User: The target is a bacterial anti-sigma factor: MKQTDEITIKLGKDEALVLFEFLSRINDKDSKEIFEDQAEQKTLWILEGQLEKQLVEPFKPDYKDIIKEARNKIRDEE
The starting design is an antibody Fv: VH: QVQLVQSGAEVKKPGASVKVSCKGSGYPLILLAIHWVRQAPGQRLEWIGEIASYNGSKKYNQKFKGRVTLTVDISASTAYMELSSLRSEDTAVYYCARNRIIAYLGEVSWIWGQGTLVTVSS VL: DVVMTQSPLSLPVTPGEPASISCRSSQSVLDDDGGTLFNWYLQKPGQSPQLLIYGVSVRASGVPDRFSGSGSGTDFTLKISRVEAEDVGVYYCMQLRNSVLTFGQGTKVEIK

Predicted structure:
């Protein structure tokens, strides 16, 4: 029996795409005030990396339409 | 700005080992996989292997399996490639590289280290 | 395993003229769960490779529009509509399939 300290989270594709774009933006900023410490920042880097490995859509020519549609599906209606 | 800075050139004798470092700066190295690629003089680019920074999982080109060890020191933002039992045909420029997806800008790039010349000669 | 074959291996050109480089993959470039990518790189003398085209046809940031990529399945083409002096170097196609990078032999473009 394998032992592991890992947990698994399931996201729909649209949720994964929106989260990945958000993480890409926040992790690209030089903005330390939103983190309590570097552990939070490092955790977000790891999460971005895991999503990056799973997603092919950012490499597609129509990626901007894909992400726009994903955001539309997730947002609540006004 | 993301950069990969590699250790300096090395001259080694056959049978020795070499350990090349690849340090990430700017955007952290711990994002996704680091690939190692080499180029012998006048030869094509040759993939050595990949290490996934976040959990240390590794894939090796079968040609190098048994002689190559890939590691990551996450706290130092540094990846390492160690090649043992060096031969003259291992003389090459060794590169680290990673894919960078800037999703919120809709851009993709590849970040390459500057290369490390390893010369194996008797 | 994937084999990438480029043609031609040497391409002397006159500045201002077009150039075309072919790459054939032994396995089809398909969207699958393993993430298959097809890229073109330029390696100028003494430099690391630089990305020109990703996703078969998407120009990387900062790459002039004289560079274009096309193809599908196993056959891919890089075109330079008007070669300039700074375009000299070795061009590589690359496939990333299931985390494995595979490169073509390279095509040396030089001014004749």
How does it sit on the target?

Advisor: All structures and binding changes here are computed, not measured. Numbering runs sequentially along each chain rather than following an antibody scheme.

The Fv meets a mostly helical surface. In CDR-H3, heavy I101 lies against target F20, E52, P58 and F59, while heavy A103 and Y104 follow the stretch from target F20 to D28. Heavy P28 and L31 rest on target W45. Salt bridges join heavy E50 to target K53, heavy R98 to target E52, and heavy R100 to target D28. Light L37 and Y54 also meet target F59, and light V58 touches target P61.

User: Is the light D31F design predicted to bind more strongly?

Advisor: No, it appears comparable. In CDR-L1, the aspartate grazes target K60, and the phenylalanine only brushes target V56. The ring seems to find little surface to bury. The starting design remains the template, the best so far and the basis for the next substitution.

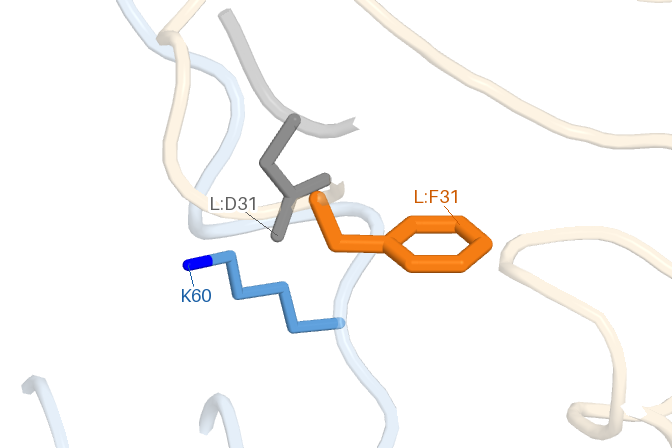
Light D31F near target K60, with the old side chain gray, the new one orange and target residues blue. Throughout, dashed lines are the polar contacts of just the one model drawn; the text follows the consensus of the predictions, so the two can differ.

User: How does heavy I101N compare with the template in predicted affinity?

Advisor: It falls short. The isoleucine nestles among target F20, E52, P58 and F59, with a backbone hydrogen bond to E52. The asparagine design has no reliable pose, so its contacts are unknown, but a polar amide plausibly suits these largely nonpolar surroundings poorly.

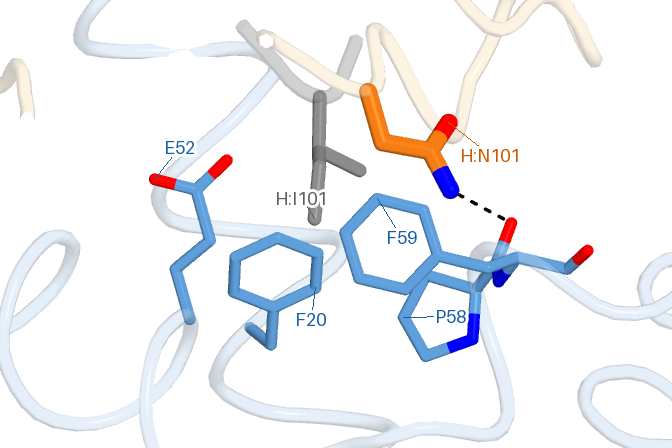
Heavy I101N with target F20, E52, P58 and F59.

User: Determine whether heavy Y104W retains, exceeds or falls short of the template's modelled binding.

Advisor: It falls short. The tyrosine lies along target E21, S24, R25 and D28 and hydrogen bonds to D28. Tryptophan cannot be placed with confidence. It is still aromatic, but its greater bulk or missing hydroxyl may spoil the fit.

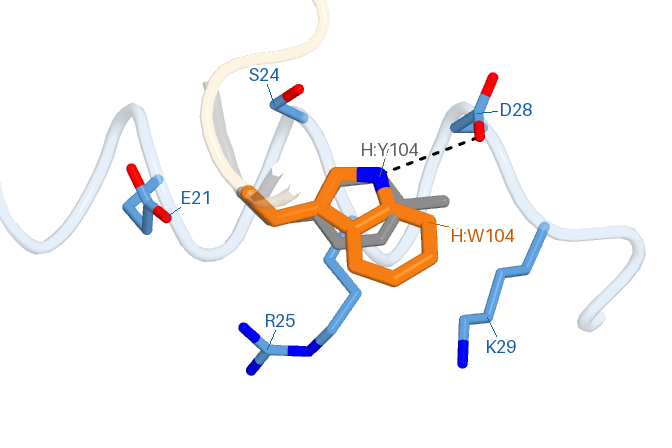
Heavy Y104W with target E21, S24, R25, D28 and K29.

User: Is heavy I101L an upgrade?

Advisor: No, a predicted downgrade. Leucine matches isoleucine in size and greasiness but branches farther from the backbone. Its placement is uncertain, yet together with asparagine it suggests that the patch around target F20, P58 and F59 selects for shape as well as hydrophobicity.

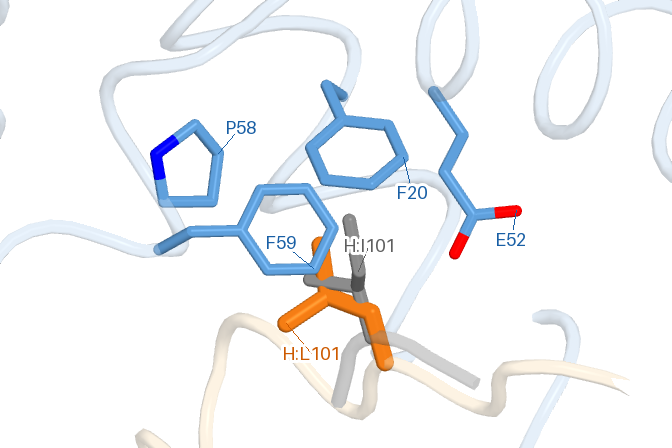
Heavy I101L beside target F20, E52, P58 and F59.

User: Determine whether predicted binding rises after light V58A.

Advisor: No, it falls. The CDR-L2 valine leans on the ring of target P61. No dependable geometry emerges for alanine, but its lone methyl group is probably too short to preserve that nonpolar contact.

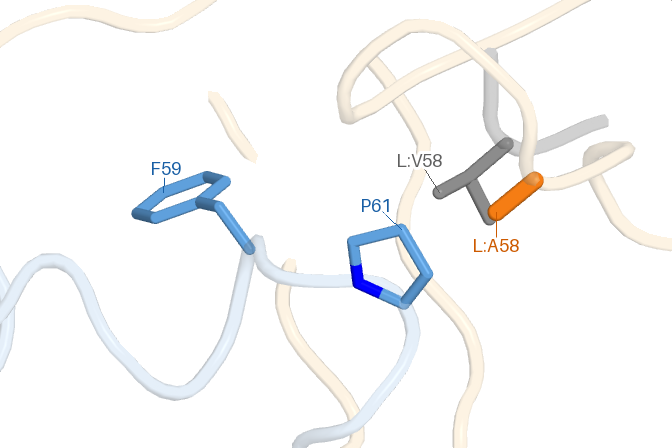
Light V58A with target F59 and P61.

User: Is the heavy P28I design expected to bind more strongly?

Advisor: No, it looks comparable. The CDR-H1 proline rests on target W45, whereas isoleucine makes no lasting contact. Neighboring heavy Y27 takes up contact with W45 but loses its hydrogen bond to target E48. These changes may roughly cancel, and the template keeps proline.

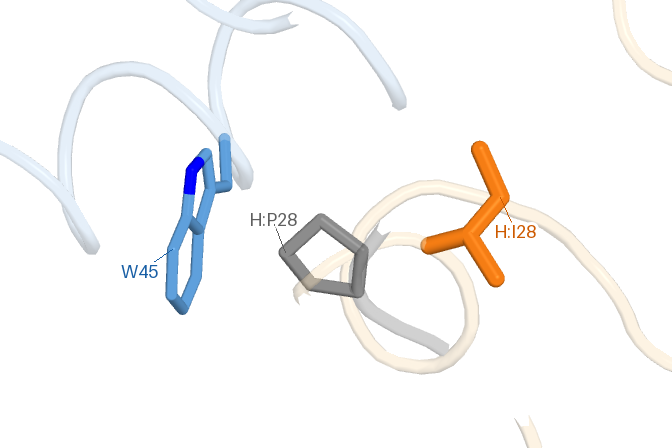
Heavy P28I beside target W45.

User: How does heavy Y104S compare with the template in computed affinity?

Advisor: It comes out weaker, with no trustworthy pose. Serine keeps a hydroxyl but drops the ring that spans target E21, S24 and R25. A hydroxyl so near the backbone probably cannot reach target D28 as tyrosine's does.

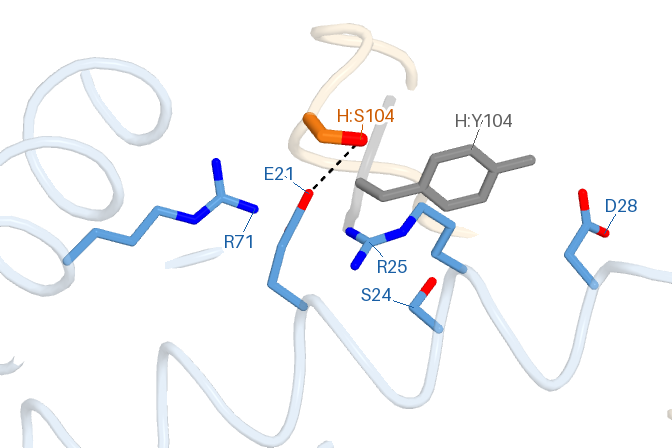
Heavy Y104S with target E21, S24, R25, D28 and R71.

User: Does light G55M retain, exceed or fall short of the template's predicted binding?

Advisor: It falls short. This CDR-L2 glycine just skims target F59. The methionine's position is unresolved, so the cause is uncertain: a long side chain may crowd the interface, or the loop may need glycine's backbone freedom.

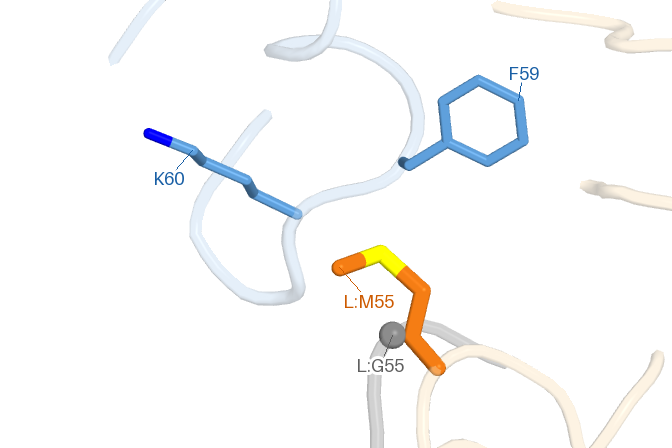
Light G55M near target F59 and K60.

User: Is heavy Y104K an upgrade?

Advisor: No, a computed downgrade. Lysine could in principle pair with target E21 or D28, both touched by the tyrosine, but no settled pose supports that. With tryptophan and serine also faring worse, the position seems to favor tyrosine's particular combination of flat ring and terminal hydroxyl.

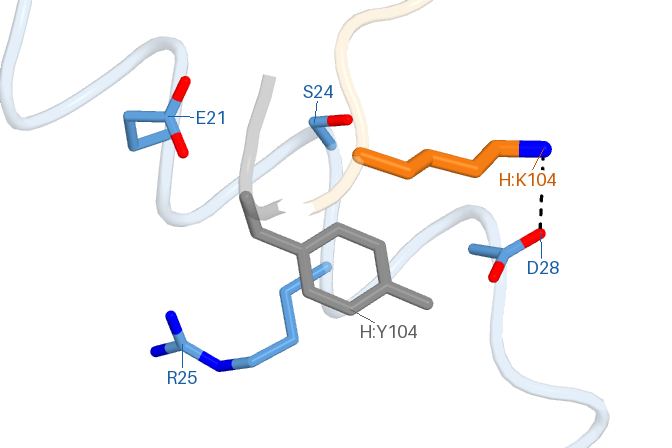
Heavy Y104K with target E21, S24, R25 and D28.

User: Does modelled binding rise after heavy L105Y?

Advisor: No, it falls. This CDR-H3 leucine has only a glancing contact with target K64, and the tyrosine cannot be located reliably. The contacts do not explain the loss.

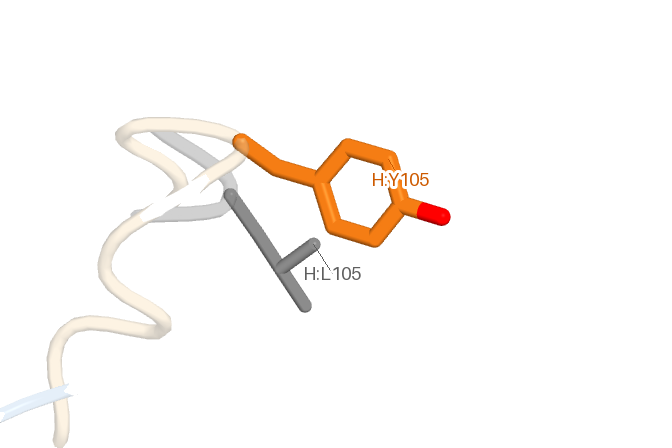
Heavy L105Y, with no target residue close enough to be drawn.

User: Is the heavy N99Y design predicted to bind more strongly?

Advisor: Yes, it appears to. The CDR-H3 asparagine touches target F59, while tyrosine keeps that contact and also lies against target E52. The larger ring probably fills space beside the patch that heavy I101 covers. This design becomes the template.

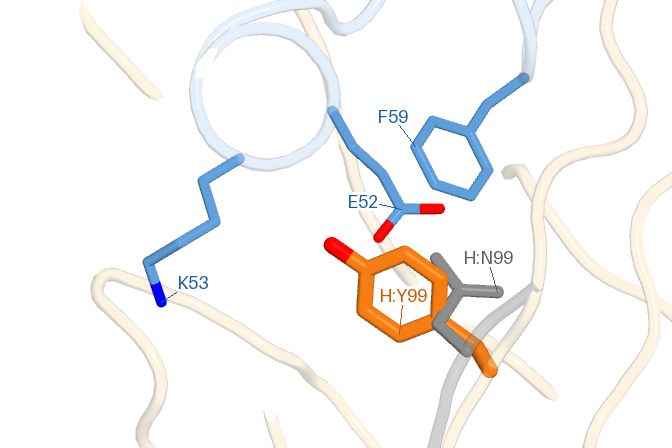
Heavy N99Y with target E52, K53 and F59.

User: How does heavy N55F compare with that template in predicted affinity?

Advisor: It matches it closely. The CDR-H2 asparagine has no persistent target contact, and phenylalanine reaches target Q50. However, adjacent heavy Y54 lets go of target Q50 and K53, so one ring seems merely to take over from another. The substitution is not kept.

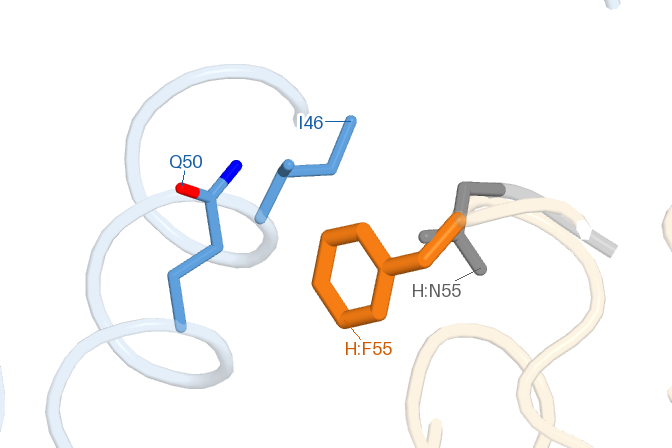
Heavy N55F near target I46 and Q50.

User: Determine whether light D31Y retains, exceeds or falls short of the template's computed binding.

Advisor: It retains it. Neither the aspartate in this template nor the tyrosine engages the target steadily. As with phenylalanine, a ring here seems to add nothing useful, and the template stands.

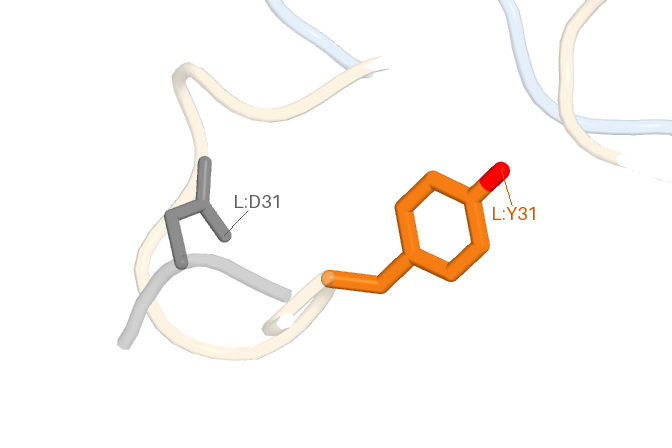
Light D31Y, with the old binder laid onto the new pose and no target residue near enough to draw.

User: Is light D33R an upgrade?

Advisor: Yes, a predicted upgrade. The CDR-L1 aspartate only grazes target V56. Arginine stretches along target Q54 and V56 and hydrogen bonds to the backbone of target K53 and L55. Backbone carbonyls near a helix end are often free to accept hydrogen bonds, which probably suits a long donor better than a short acid. Light R33 joins heavy Y99 in the template.

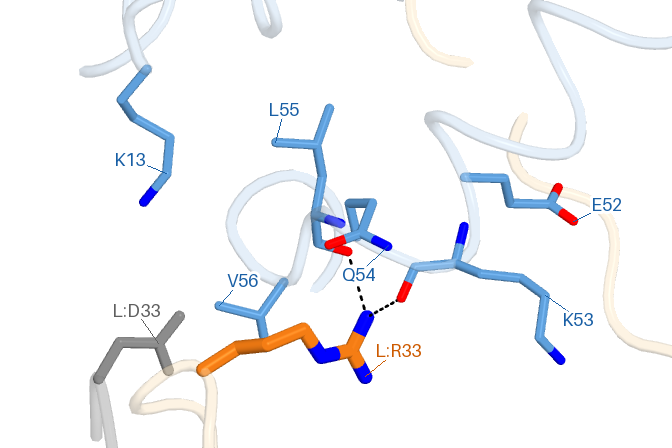
Light D33R with target K13, E52, K53, Q54, L55 and V56.

User: Determine whether expected binding rises after heavy L31R.

Advisor: Yes, it rises. The CDR-H1 leucine rests on target W45. Arginine preserves that contact, lies against target N27, hydrogen bonds to its backbone, and forms salt bridges with target D28 and E48. Its hydrocarbon stem and charged tip seem well matched to an aromatic residue flanked by acids.

Heavy I30 also settles onto target K42, W45 and I46. The gains apparently outweigh losing the heavy Y27 hydrogen bond to target E48, the heavy R98 salt bridge to target E52, and the heavy Y104 contact with target E21. The substitution is carried forward.

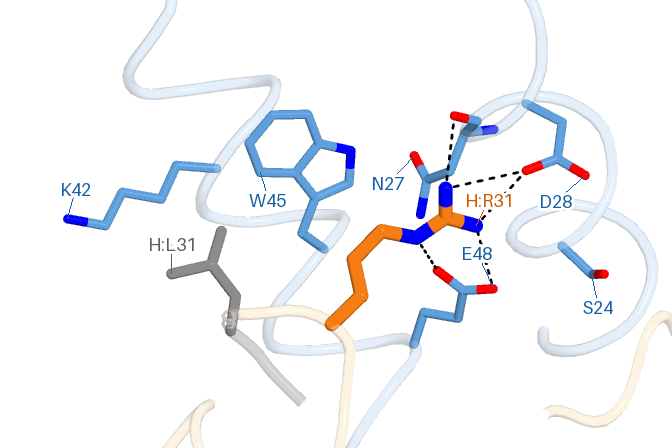
Heavy L31R with target S24, N27, D28, K42, W45 and E48.

User: On this template, is light D31F predicted to strengthen binding?

Advisor: No, the design appears to bind more weakly. The residue itself only trades a faint touch on target V56 for one on target K60. But light R33 loses its hydrogen bonds to the backbone of target K53 and Q54, along with its packing against Q54. A substitution that is neutral in the starting design is costly here, probably because it disturbs the neighboring arginine.

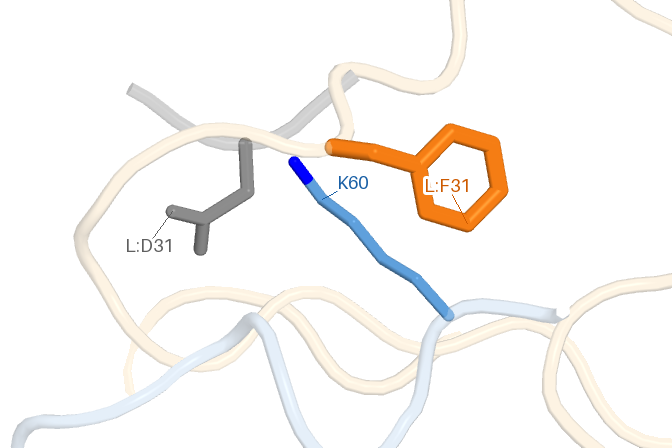
Light D31F near target K60, with the old binder laid onto the new pose.

User: How does light R33S compare with the template in modelled affinity?

Advisor: It falls short. Arginine here bonds to the backbone of target K53 and Q54 and lies against Q54 and V56, while serine scarcely reaches Q54. Heavy I30 also loses target I46, and heavy Y54 loses target Q50. This suggests that arginine's benefit goes beyond removing the original negative charge, and it stays.

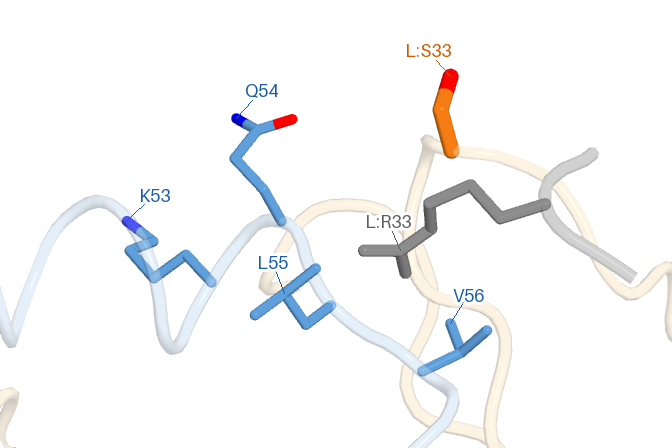
Light R33S with target K53, Q54, L55 and V56.

User: Is heavy L32G an upgrade?

Advisor: Yes, a computed upgrade. This CDR-H1 leucine touches target G49 in the starting design but has no stable contact in the current template. Glycine only brushes target G49 and E52, and heavy Y54 loses a hydrogen bond to the G49 backbone. These contacts do not account for the gain, though less bulk or more flexibility may let the loop settle. The template takes the glycine.

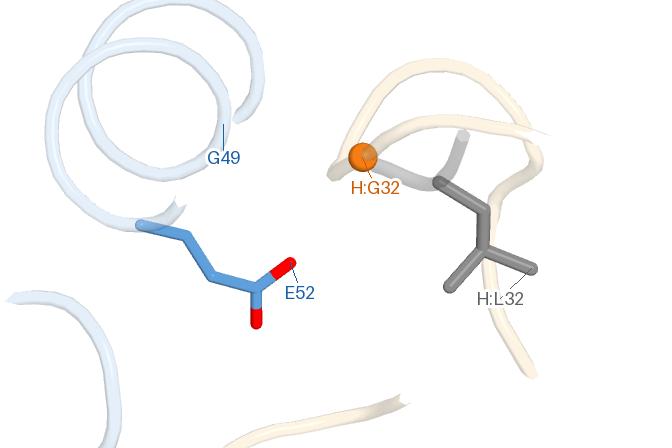
Heavy L32G near target G49 and E52.

User: Which design is best overall?

Advisor: The one combining heavy L31R, L32G and N99Y with light D33R, which is predicted to bind far better than the start and has a confidently modelled interface: VH: QVQLVQSGAEVKKPGASVKVSCKGSGYPLIRGAIHWVRQAPGQRLEWIGEIASYNGSKKYNQKFKGRVTLTVDISASTAYMELSSLRSEDTAVYYCARYRIIAYLGEVSWIWGQGTLVTVSS VL: DVVMTQSPLSLPVTPGEPASISCRSSQSVLDDRGGTLFNWYLQKPGQSPQLLIYGVSVRASGVPDRFSGSGSGTDFTLKISRVEAEDVGVYYCMQLRNSVLTFGQGTKVEIK

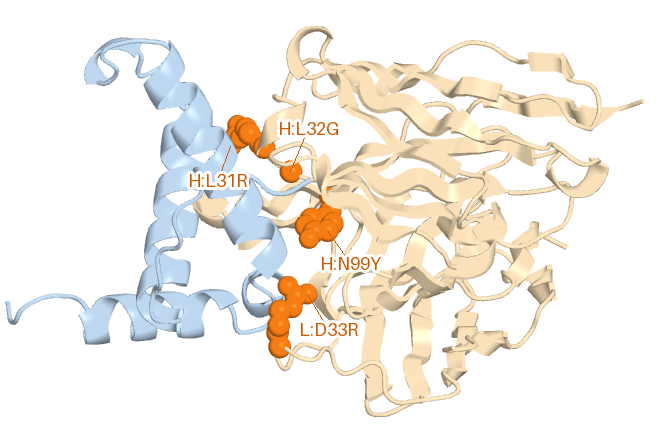
The whole final complex, with the target pale blue, the binder pale orange and side chains that differ from the start as orange spheres.

User: What does this target want from a binder?

Advisor: The predictions favor closely fitted nonpolar contacts around target F59: isoleucine at heavy 101, tyrosine at heavy 99 reaching target E52, and valine at light 58 against target P61. Along target S24 to D28, they favor the ring and hydroxyl of heavy Y104.

On either side, they favor long hydrogen bond donors. Arginine at heavy 31 covers target W45 while pairing with target D28 and E48, and arginine at light 33 reaches the backbone around target K53. They also prefer glycine at heavy 32 and light 55 and leucine at heavy 105, for less evident reasons.

They argue against replacing heavy I101 or Y104, even with similar residues, and against shortening light V58 or R33. Aromatic rings at heavy 55 or light 31 bring no predicted gain, and phenylalanine at light 31 is best avoided once light R33 is in place.